Nanobody variants against sirohydrochlorin chelatase

The target is sirohydrochlorin chelatase from Campylobacterales, possibly a single domain of it: MDKKIGIILVAHGSKHKKSNDEFIQLCDSIRVENLDKFDFIEHAFLEFEEPTIEMAIKSVHERSIDNVSVYPYFLNSGKHVSVDLPFIISEVETLYPSMKIELLNHFGSSKSILSIISSDLEAVL

The starting nanobody, numbered sequentially rather than by an antibody scheme, is: QVQLVESGGGLVQAGGSLRLSCAASGFTISNALLAWYRQAPGKEREWVAAILTVNGELKYADSVKGRFTISRDNAKNTVYLQMNSLKPEDTAVYYCYVYTGGSYWGQGTQVTVSA

The predicted pose of the binder on its target:
């Protein structure tokens, strides 16, 4: 049996529903186009909205997936990326010791960010 | 508890049409991401069509745009794929996929398009 791999896409979350809906819609598109490579793609919020990161990891664990990568949908390496997420992950690993949870580099650190911005700016021309 | 059952597959000549159904039980489809995937022998599974969760936006793979239509009937708790102008390249096992608090897959239905 091949090793199952789960992805959790994490955003900060917002009290403003439109912001959360934008993230959910992006996650739907990511799921549609990437489920040929990953067994499960979940989403979660750090604050203000459910599911929480703990709820998403619990859902993955209940499906017998022990290898999870957490992808932070954040632009910059603020306190949430550098402190809060690592802390939450370490707490969850205590609750689910069979799981191996990897924190990926955040979206804003992607080498592709320059290309994305440059392409969008060309619309001005 | 959650179950997805596909039906409507079969053998059809090129240029023909088929309508696939996916009946869901154990949850309602009204607040879910709904999709169809397909897998041909010796190839990787590929996405075909989707209805997104938030706004019900419809998305299609380039290879099926204009020929396939995804739809749903919330009263029957069922997702459909209308496949028109079928080509031999559309031959595959078609899988229903639902995301609602987790990922769920159907067992698949065979579609075979003869020249």
């Amino acid at each position: 049996m091949d090793k199952k791999i789960g992805i959790i896409l994490v955003a900060h979350g917002s009290k403003h529903k439109k912001s959360n809906d934008e993230f959910i819609q992006l996650c739907d598109s990511i799921r549609v186009e990437n489920l040929d490579k990953f067994d499960f793609i979940e989403h979660a919020f750090l604050e203000f909205e459910e599911p929480t990161i703990e709820m998403a990891i619990k859902s993955v664990h209940e499906r017998s997936i022990d290898n999870v990568s957490v992808y932070p949908y954040f632009l910059n390496s603020g306190k949430h990326v550098s402190v809060d997420l690592p802390f939450i992950i370490s707490e969850v690993e205590t609750l689910y010791p069979s799981m191996k949870i990897e924190l990926l580099n955040h979206f804003g650190s992607s080498k592709s960010i320059l290309s994305i911005i440059s392409s969008d700016l060309e619309a001005v021309l | 508890q959650v179950q997805l059952v596909e039906s409507g597959g079969g053998l059809v000549q090129a240029g023909g049409s088929l309508r696939l159904s996916c009946a869901a039980s154990g949850f309602t489809i009204s607040n879910a991401l709904l999709a169809w995937y397909r897998q041909a022998p010796g190839k990787e599974r590929e996405w075909v069509a989707a209805i997104l969760t938030v706004n019900g936006e419809l998305k299609y793979a380039d290879s099926v745009k204009g020929r396939f239509t995804i739809s749903r009937d919330n009263a029957k708790n069922t997702v459909y794929l209308q496949m028109n102008s079928l080509k031999p390249e559309d031959t595959a096992v078609y899988y229903c996929y639902v995301y609602t608090g987790g990922s769920y897959w159907g067992q698949g239905t065979q579609v075979t398009v003869s020249a």

None of these binders has been made or tested, and every structure and binding effect here is computed.

Does Tyr99Arg + Ser103Phe help or hurt the starting nanobody? It is predicted to hurt. Originally, Tyr99 in the binder's CDR3 lies against target Arg31, Glu42 and His43, hydrogen bonding to Arg31 and Glu42, while binder Ser103 rests on target Phe40. The variant cannot be placed reliably on the target, and neither replacement can be blamed separately. The starting sequence remains the working design.

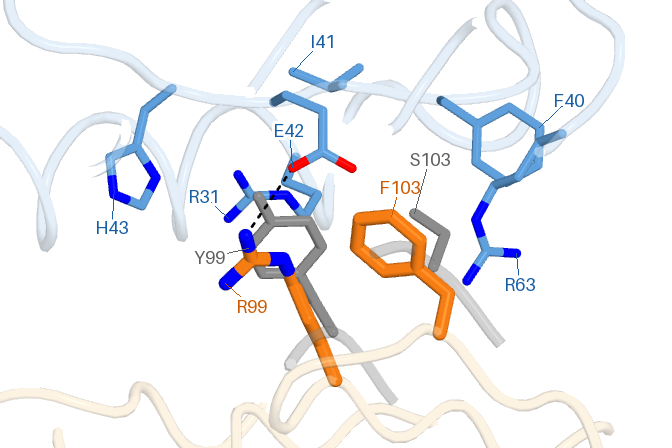
Tyr99Arg + Ser103Phe near target Arg31, Phe40 and Glu42, with old side chains gray, new ones orange and target residues blue. Throughout, dashed lines are the polar contacts of just the one model drawn; the text counts only contacts that most of the models share.

What would Tyr97Gln + Tyr99Thr do to complex formation? It is predicted to be strongly disfavoured. CDR3 gives up the Tyr97 ring that covers target Leu35 as well as the Tyr99 ring, and no dependable binding position emerges. The smaller polar side chains probably cannot cover the same surface.

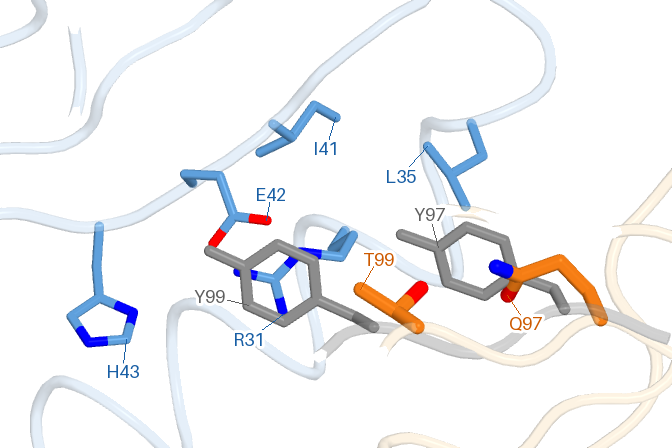
Tyr97Gln + Tyr99Thr near target Arg31, Leu35 and Glu42.

Would Leu52Arg compromise the binder's hold? Yes, severely, according to the prediction. Leu52 in CDR2 nestles against Gln25 and Asp28 on a target helix. Arginine might seem a natural partner for that aspartate, but the variant's placement becomes uncertain, perhaps because a long, charged side chain fits poorly where leucine sits.

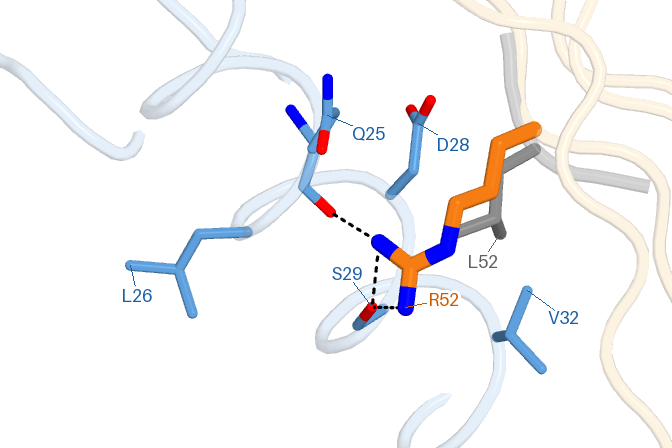
Leu52Arg near target Gln25, Asp28 and Ser29.

Could Tyr99Ile boost binding? No, binding is expected to fall sharply, and the model finds no convincing arrangement for the pair. As a lone replacement, it shows that this CDR3 position matters in its own right. Isoleucine has neither the flat ring nor the hydroxyl that tyrosine offers target Arg31 and Glu42.

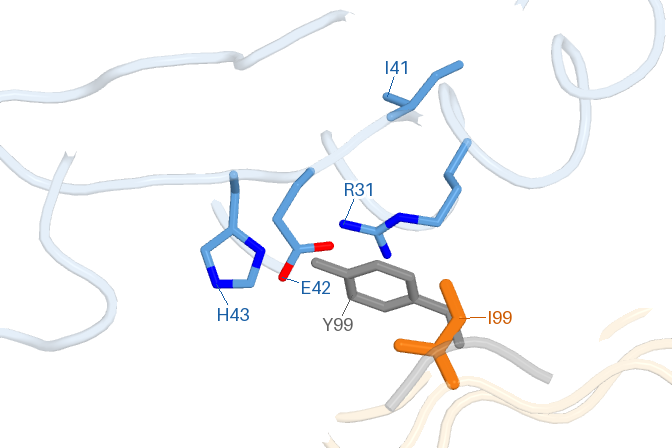
Tyr99Ile near target Arg31, Glu42 and His43.

Does Tyr99Ile + Gly102Ser favour or disfavour binding? It is predicted to disfavour it heavily. Gly102 in CDR3 only grazes target Glu42 and Arg63, and a serine there does not make up for the missing tyrosine. The binder's position is again unresolved.

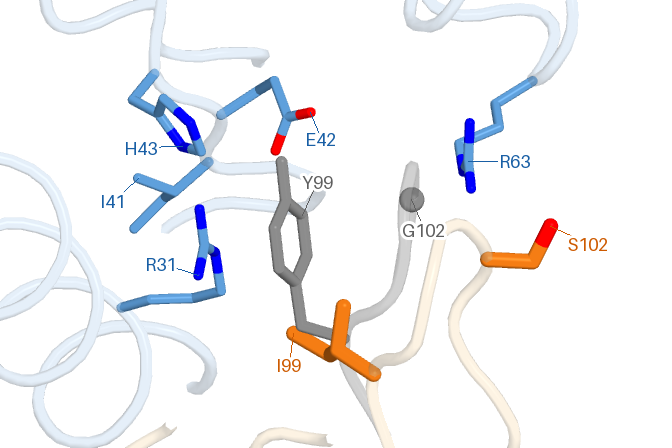
Tyr99Ile + Gly102Ser near target Arg31, Glu42 and Arg63.

Is Leu52Glu a help or a hindrance? A hindrance, by prediction. Where leucine sits snugly, glutamate merely brushes target Gln25, Asp28 and Ser29. Binder Val54 gains contact with target Gln25, but binder Asn55 loses its hydrogen bond to that residue, and binder Leu33 leaves target Val32. Repulsion from Asp28 may contribute, though the poor result with either charge suggests that nonpolar packing is what position 52 supplies.

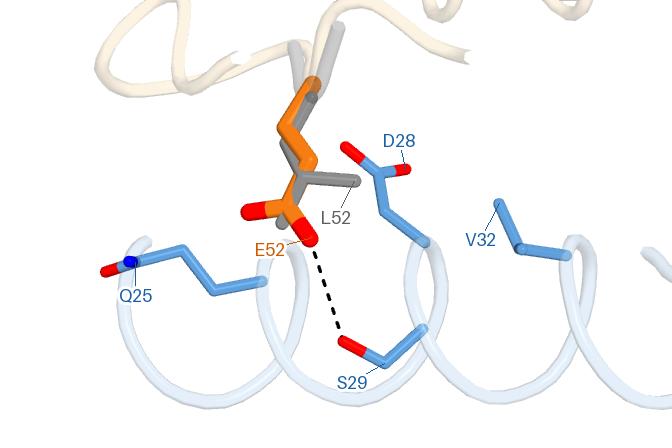
Leu52Glu near target Gln25, Asp28 and Ser29.

How would Thr53Lys + Tyr99Ser affect complex formation? It is predicted to be disfavoured. Thr53 in CDR2 hydrogen bonds to target Asp28 through both side chain and backbone. Lysine could in principle pair with that acid, but the variant has no trustworthy placement, and the loss of binder Tyr99 obscures whatever lysine does.

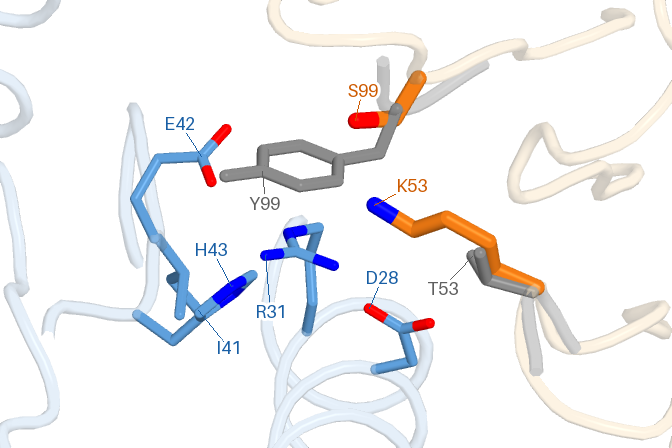
Thr53Lys + Tyr99Ser near target Asp28, Arg31 and Glu42.

Is Tyr99Leu likely to loosen the binder's hold? Yes, the modelled hold weakens greatly, with no clear docking position. Leucine branches differently from isoleucine yet fares similarly, suggesting that hydrophobic bulk alone does not suit the charged patch around target Arg31 and Glu42.

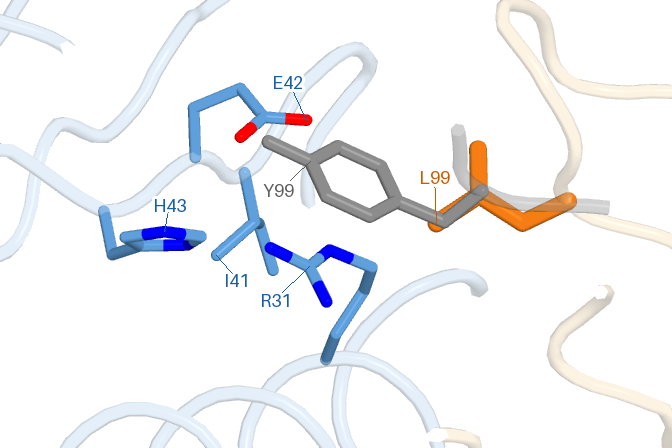
Tyr99Leu near target Arg31, Glu42 and His43.

Could Val54Asn strengthen binding? No, it is expected to reduce it. Val54 in CDR2 leans on Asp21 and Ile24 of the target helix. A polar amide may be a poor neighbour for Ile24, but the variant's placement is too uncertain to reveal the cause.

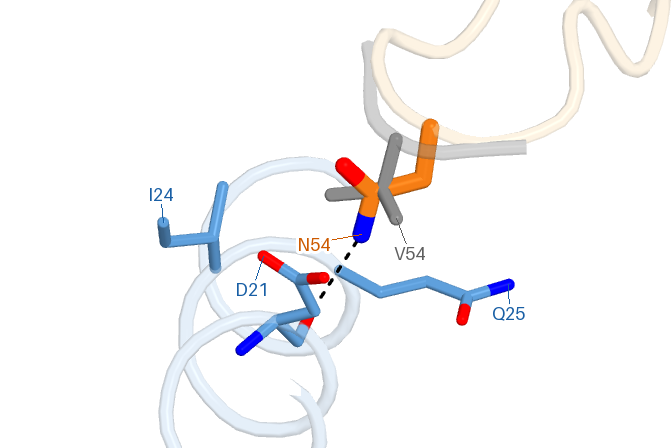
Val54Asn near target Asp21, Ile24 and Gln25.

Does Gly56Asn + Tyr99Arg work for or against binding? Against it, in the prediction. Gly56 in CDR2 has no lasting contact with the target, whereas Tyr99 is closely engaged. Arginine at 99 could attract target Glu42 but also repel target Arg31. With no reliable model of the complex and both replacements made together, that remains conjecture.

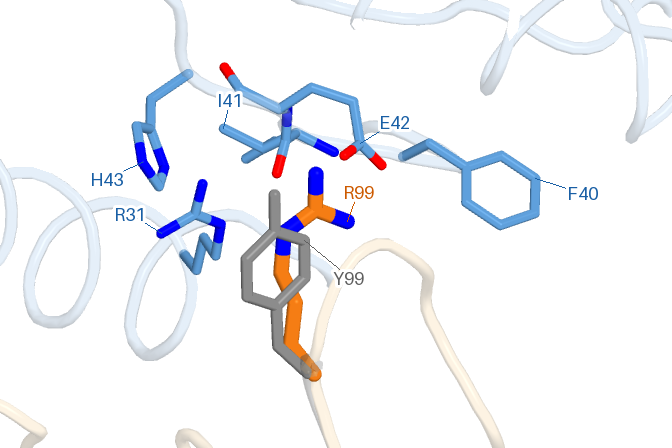
Tyr99Arg near target Arg31 and Glu42, with the variant laid onto the earlier design's pose.

Does Tyr99Phe + Ser103Thr help or hurt? It hurts predicted binding, and the binder's position is left in doubt. Phenylalanine keeps the ring but lacks the hydroxyl needed for side-chain hydrogen bonds to target Arg31 and Glu42. That is a plausible cause, although threonine also adds a methyl group beside target Phe40. The starting sequence is still the working design.

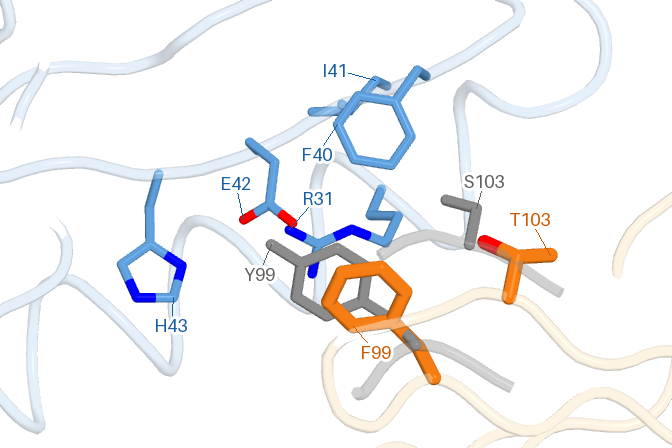
Tyr99Phe + Ser103Thr near target Arg31, Phe40 and Glu42.

What is the outlook for complex formation with Thr53Arg + Gly102Glu? It is predicted to be favoured. In CDR2, Arg53 trades threonine's hydrogen bonds for a salt bridge with target Asp28, despite lying near the like-charged target Arg31. In CDR3, Glu102 forms a salt bridge with target Arg63, which glycine hardly reached. Binder Trp47 and Lys59 now meet target Glu33 and Ser29 respectively, and the backbone of binder Gly101 hydrogen bonds to Arg63.

In exchange, binder Tyr37 and Tyr99 lose hydrogen bonds to target Arg31, and Tyr99 no longer presses against target Glu42. Charge pairing probably outweighs these losses, though the credit cannot be divided between the replacements. Both enter the working design.

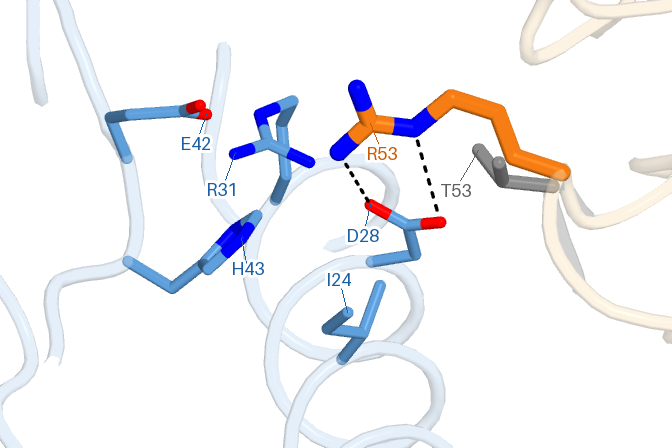
Thr53Arg near target Asp28, Arg31 and Glu42.

Would Glu57His compromise the hold on the target? Unlikely; the hold is predicted to tighten. In the current working design, Glu57 in CDR2 only skims target Gln25, whereas histidine settles against it. Binder Arg53 gains a salt bridge with target Glu42, while binder Asn55 loses its hydrogen bond to Gln25. The ring may fit better, and removing a negative charge near an acidic helix may also help. His57 is carried forward.

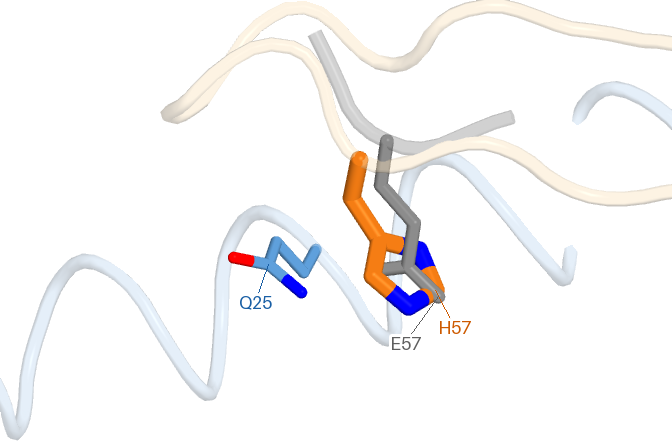
Glu57His beside target Gln25.

Could His57Pro + Tyr99Ser improve binding? No, a large drop is predicted. Proline still touches target Gln25, and CDR2 even gains contacts with the target helix. Tyr99, however, lies along target Arg31 and hydrogen bonds to it in the current model, while serine makes no persistent contact. Framework Trp105 of the binder also parts from target Leu35. The missing tyrosine is the likelier cause, although proline's share is unknown.

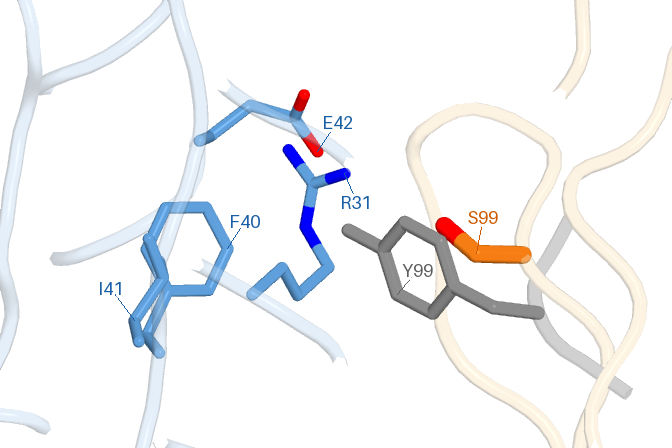
Tyr99Ser near target Arg31, Phe40 and Glu42.

Does Ser103Thr favour or disfavour binding? Neither, as predicted binding stays about level. By now this CDR3 position has no regular contact with the target, whether serine or threonine occupies it, so the extra methyl group probably has nothing to engage. The working design keeps serine.

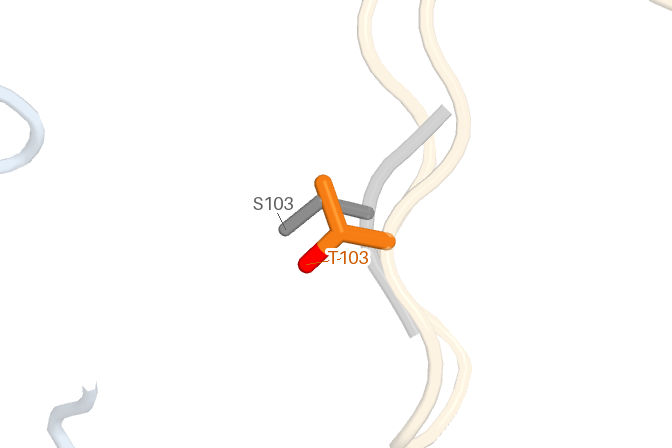
Ser103Thr, with no target residue close enough to be drawn.

Will Val54Gly + Ser103Thr help or hurt? It is predicted to help. Gly54 gives up valine's packing and only lightly touches target Lys17, Asp21 and Ile24, while Thr103 stays clear of the target. Nearby, binder Arg53 closes against target Asp28, and binder Asn55 regains its hydrogen bond to target Gln25.

Since Ser103Thr alone made little difference, glycine is the likely source of the gain. Its small size and backbone freedom may let CDR2 settle onto the helix, in a way that asparagine perhaps could not in the starting design. Both replacements join the working design.

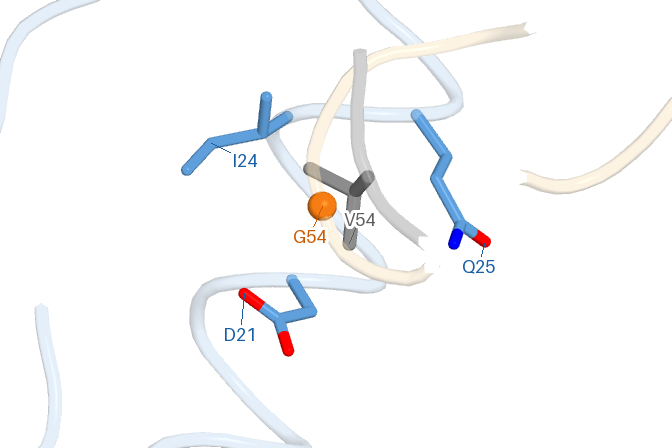
Val54Gly near target Asp21, Ile24 and Gln25.

How would complex formation respond to Leu33Gln + Thr103Ile? It is predicted to be strongly disfavoured. Leu33 in CDR1 sits against target Asp28, Arg31 and Val32. Glutamine stays by Asp28 and hydrogen bonds to its backbone and to Arg31, but loses Val32. Ile103 makes only glancing contact with target Asp39 and Arg63. CDR2 picks up contacts, while binder Arg45 loses its salt bridge with target Asp36. The new hydrogen bonds may not repay the cost of burying a polar group in leucine's place, though neither replacement is isolated.

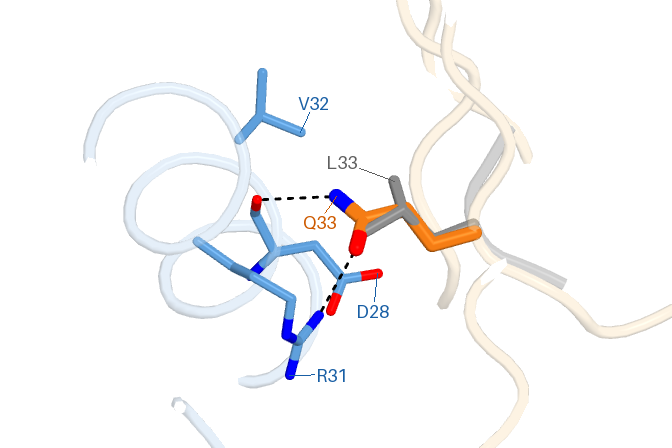
Leu33Gln near target Asp28, Arg31 and Val32.

Would Ala50Leu + Tyr99His weaken the binder's grip? Yes, and the predicted loss is large. Leu50 in CDR2 reaches target Val32, which alanine scarcely meets. His99 keeps tyrosine's contact with target Arg31 and its hydrogen bond to target Glu42, but not the packing against Glu42. Binder Leu33 leaves Arg31, binder Leu52 leaves target Asp28, and the backbone of binder Arg53 switches its hydrogen bond from Asp28 to target Gln25. Despite some new contacts, the larger leucine, the shorter histidine or both may shift the binder out of its preferred seat.

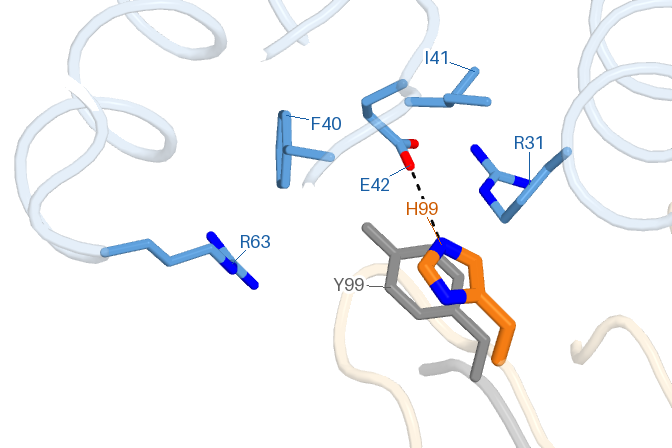
Tyr99His near target Arg31, Phe40 and Glu42.

The best design overall carries Thr53Arg + Val54Gly + Glu57His + Gly102Glu + Ser103Thr. It is predicted to bind far better than the starting nanobody, and its interface is modelled with confidence: QVQLVESGGGLVQAGGSLRLSCAASGFTISNALLAWYRQAPGKEREWVAAILRGNGHLKYADSVKGRFTISRDNAKNTVYLQMNSLKPEDTAVYYCYVYTGETYWGQGTQVTVSA

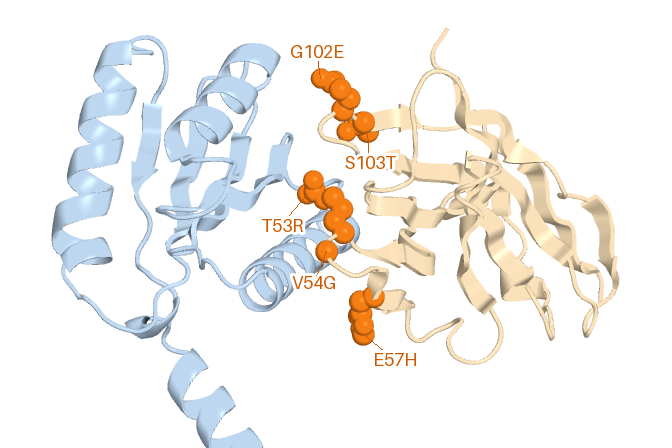
The whole final complex, with the target pale blue, the binder pale orange and side chains that differ from the start as orange spheres.

What does this target want from a binder? The predictions favour a nonpolar centre surrounded by matched charges. Binder Leu33 and Trp47 cover target Val32, binder Tyr37, Tyr97 and Trp105 gather around target Leu35, and binder Leu52 rests against target Gln25 and Asp28. Position 99 appears to need tyrosine, whose ring and hydroxyl suit target Arg31 and Glu42; every variant without it is predicted to bind worse.

Around that centre, the models favour arginine at binder position 53 for target Asp28 and Glu42, and glutamate at 102 for target Arg63, a pair tried only together. Binder Arg45 and Lys59 add salt bridges with target Asp36 and Glu33 respectively. In CDR2, glycine suits position 54, with Asn55 and His57 engaging target Gln25, while position 103 accepts serine or threonine once it is clear of the target.

The predictions argue against replacing Tyr99, putting either charge at 52, or using asparagine at 54. More tentatively, since these came with other replacements, they discourage glutamine at 33 or 97 and a bulkier side chain at 50.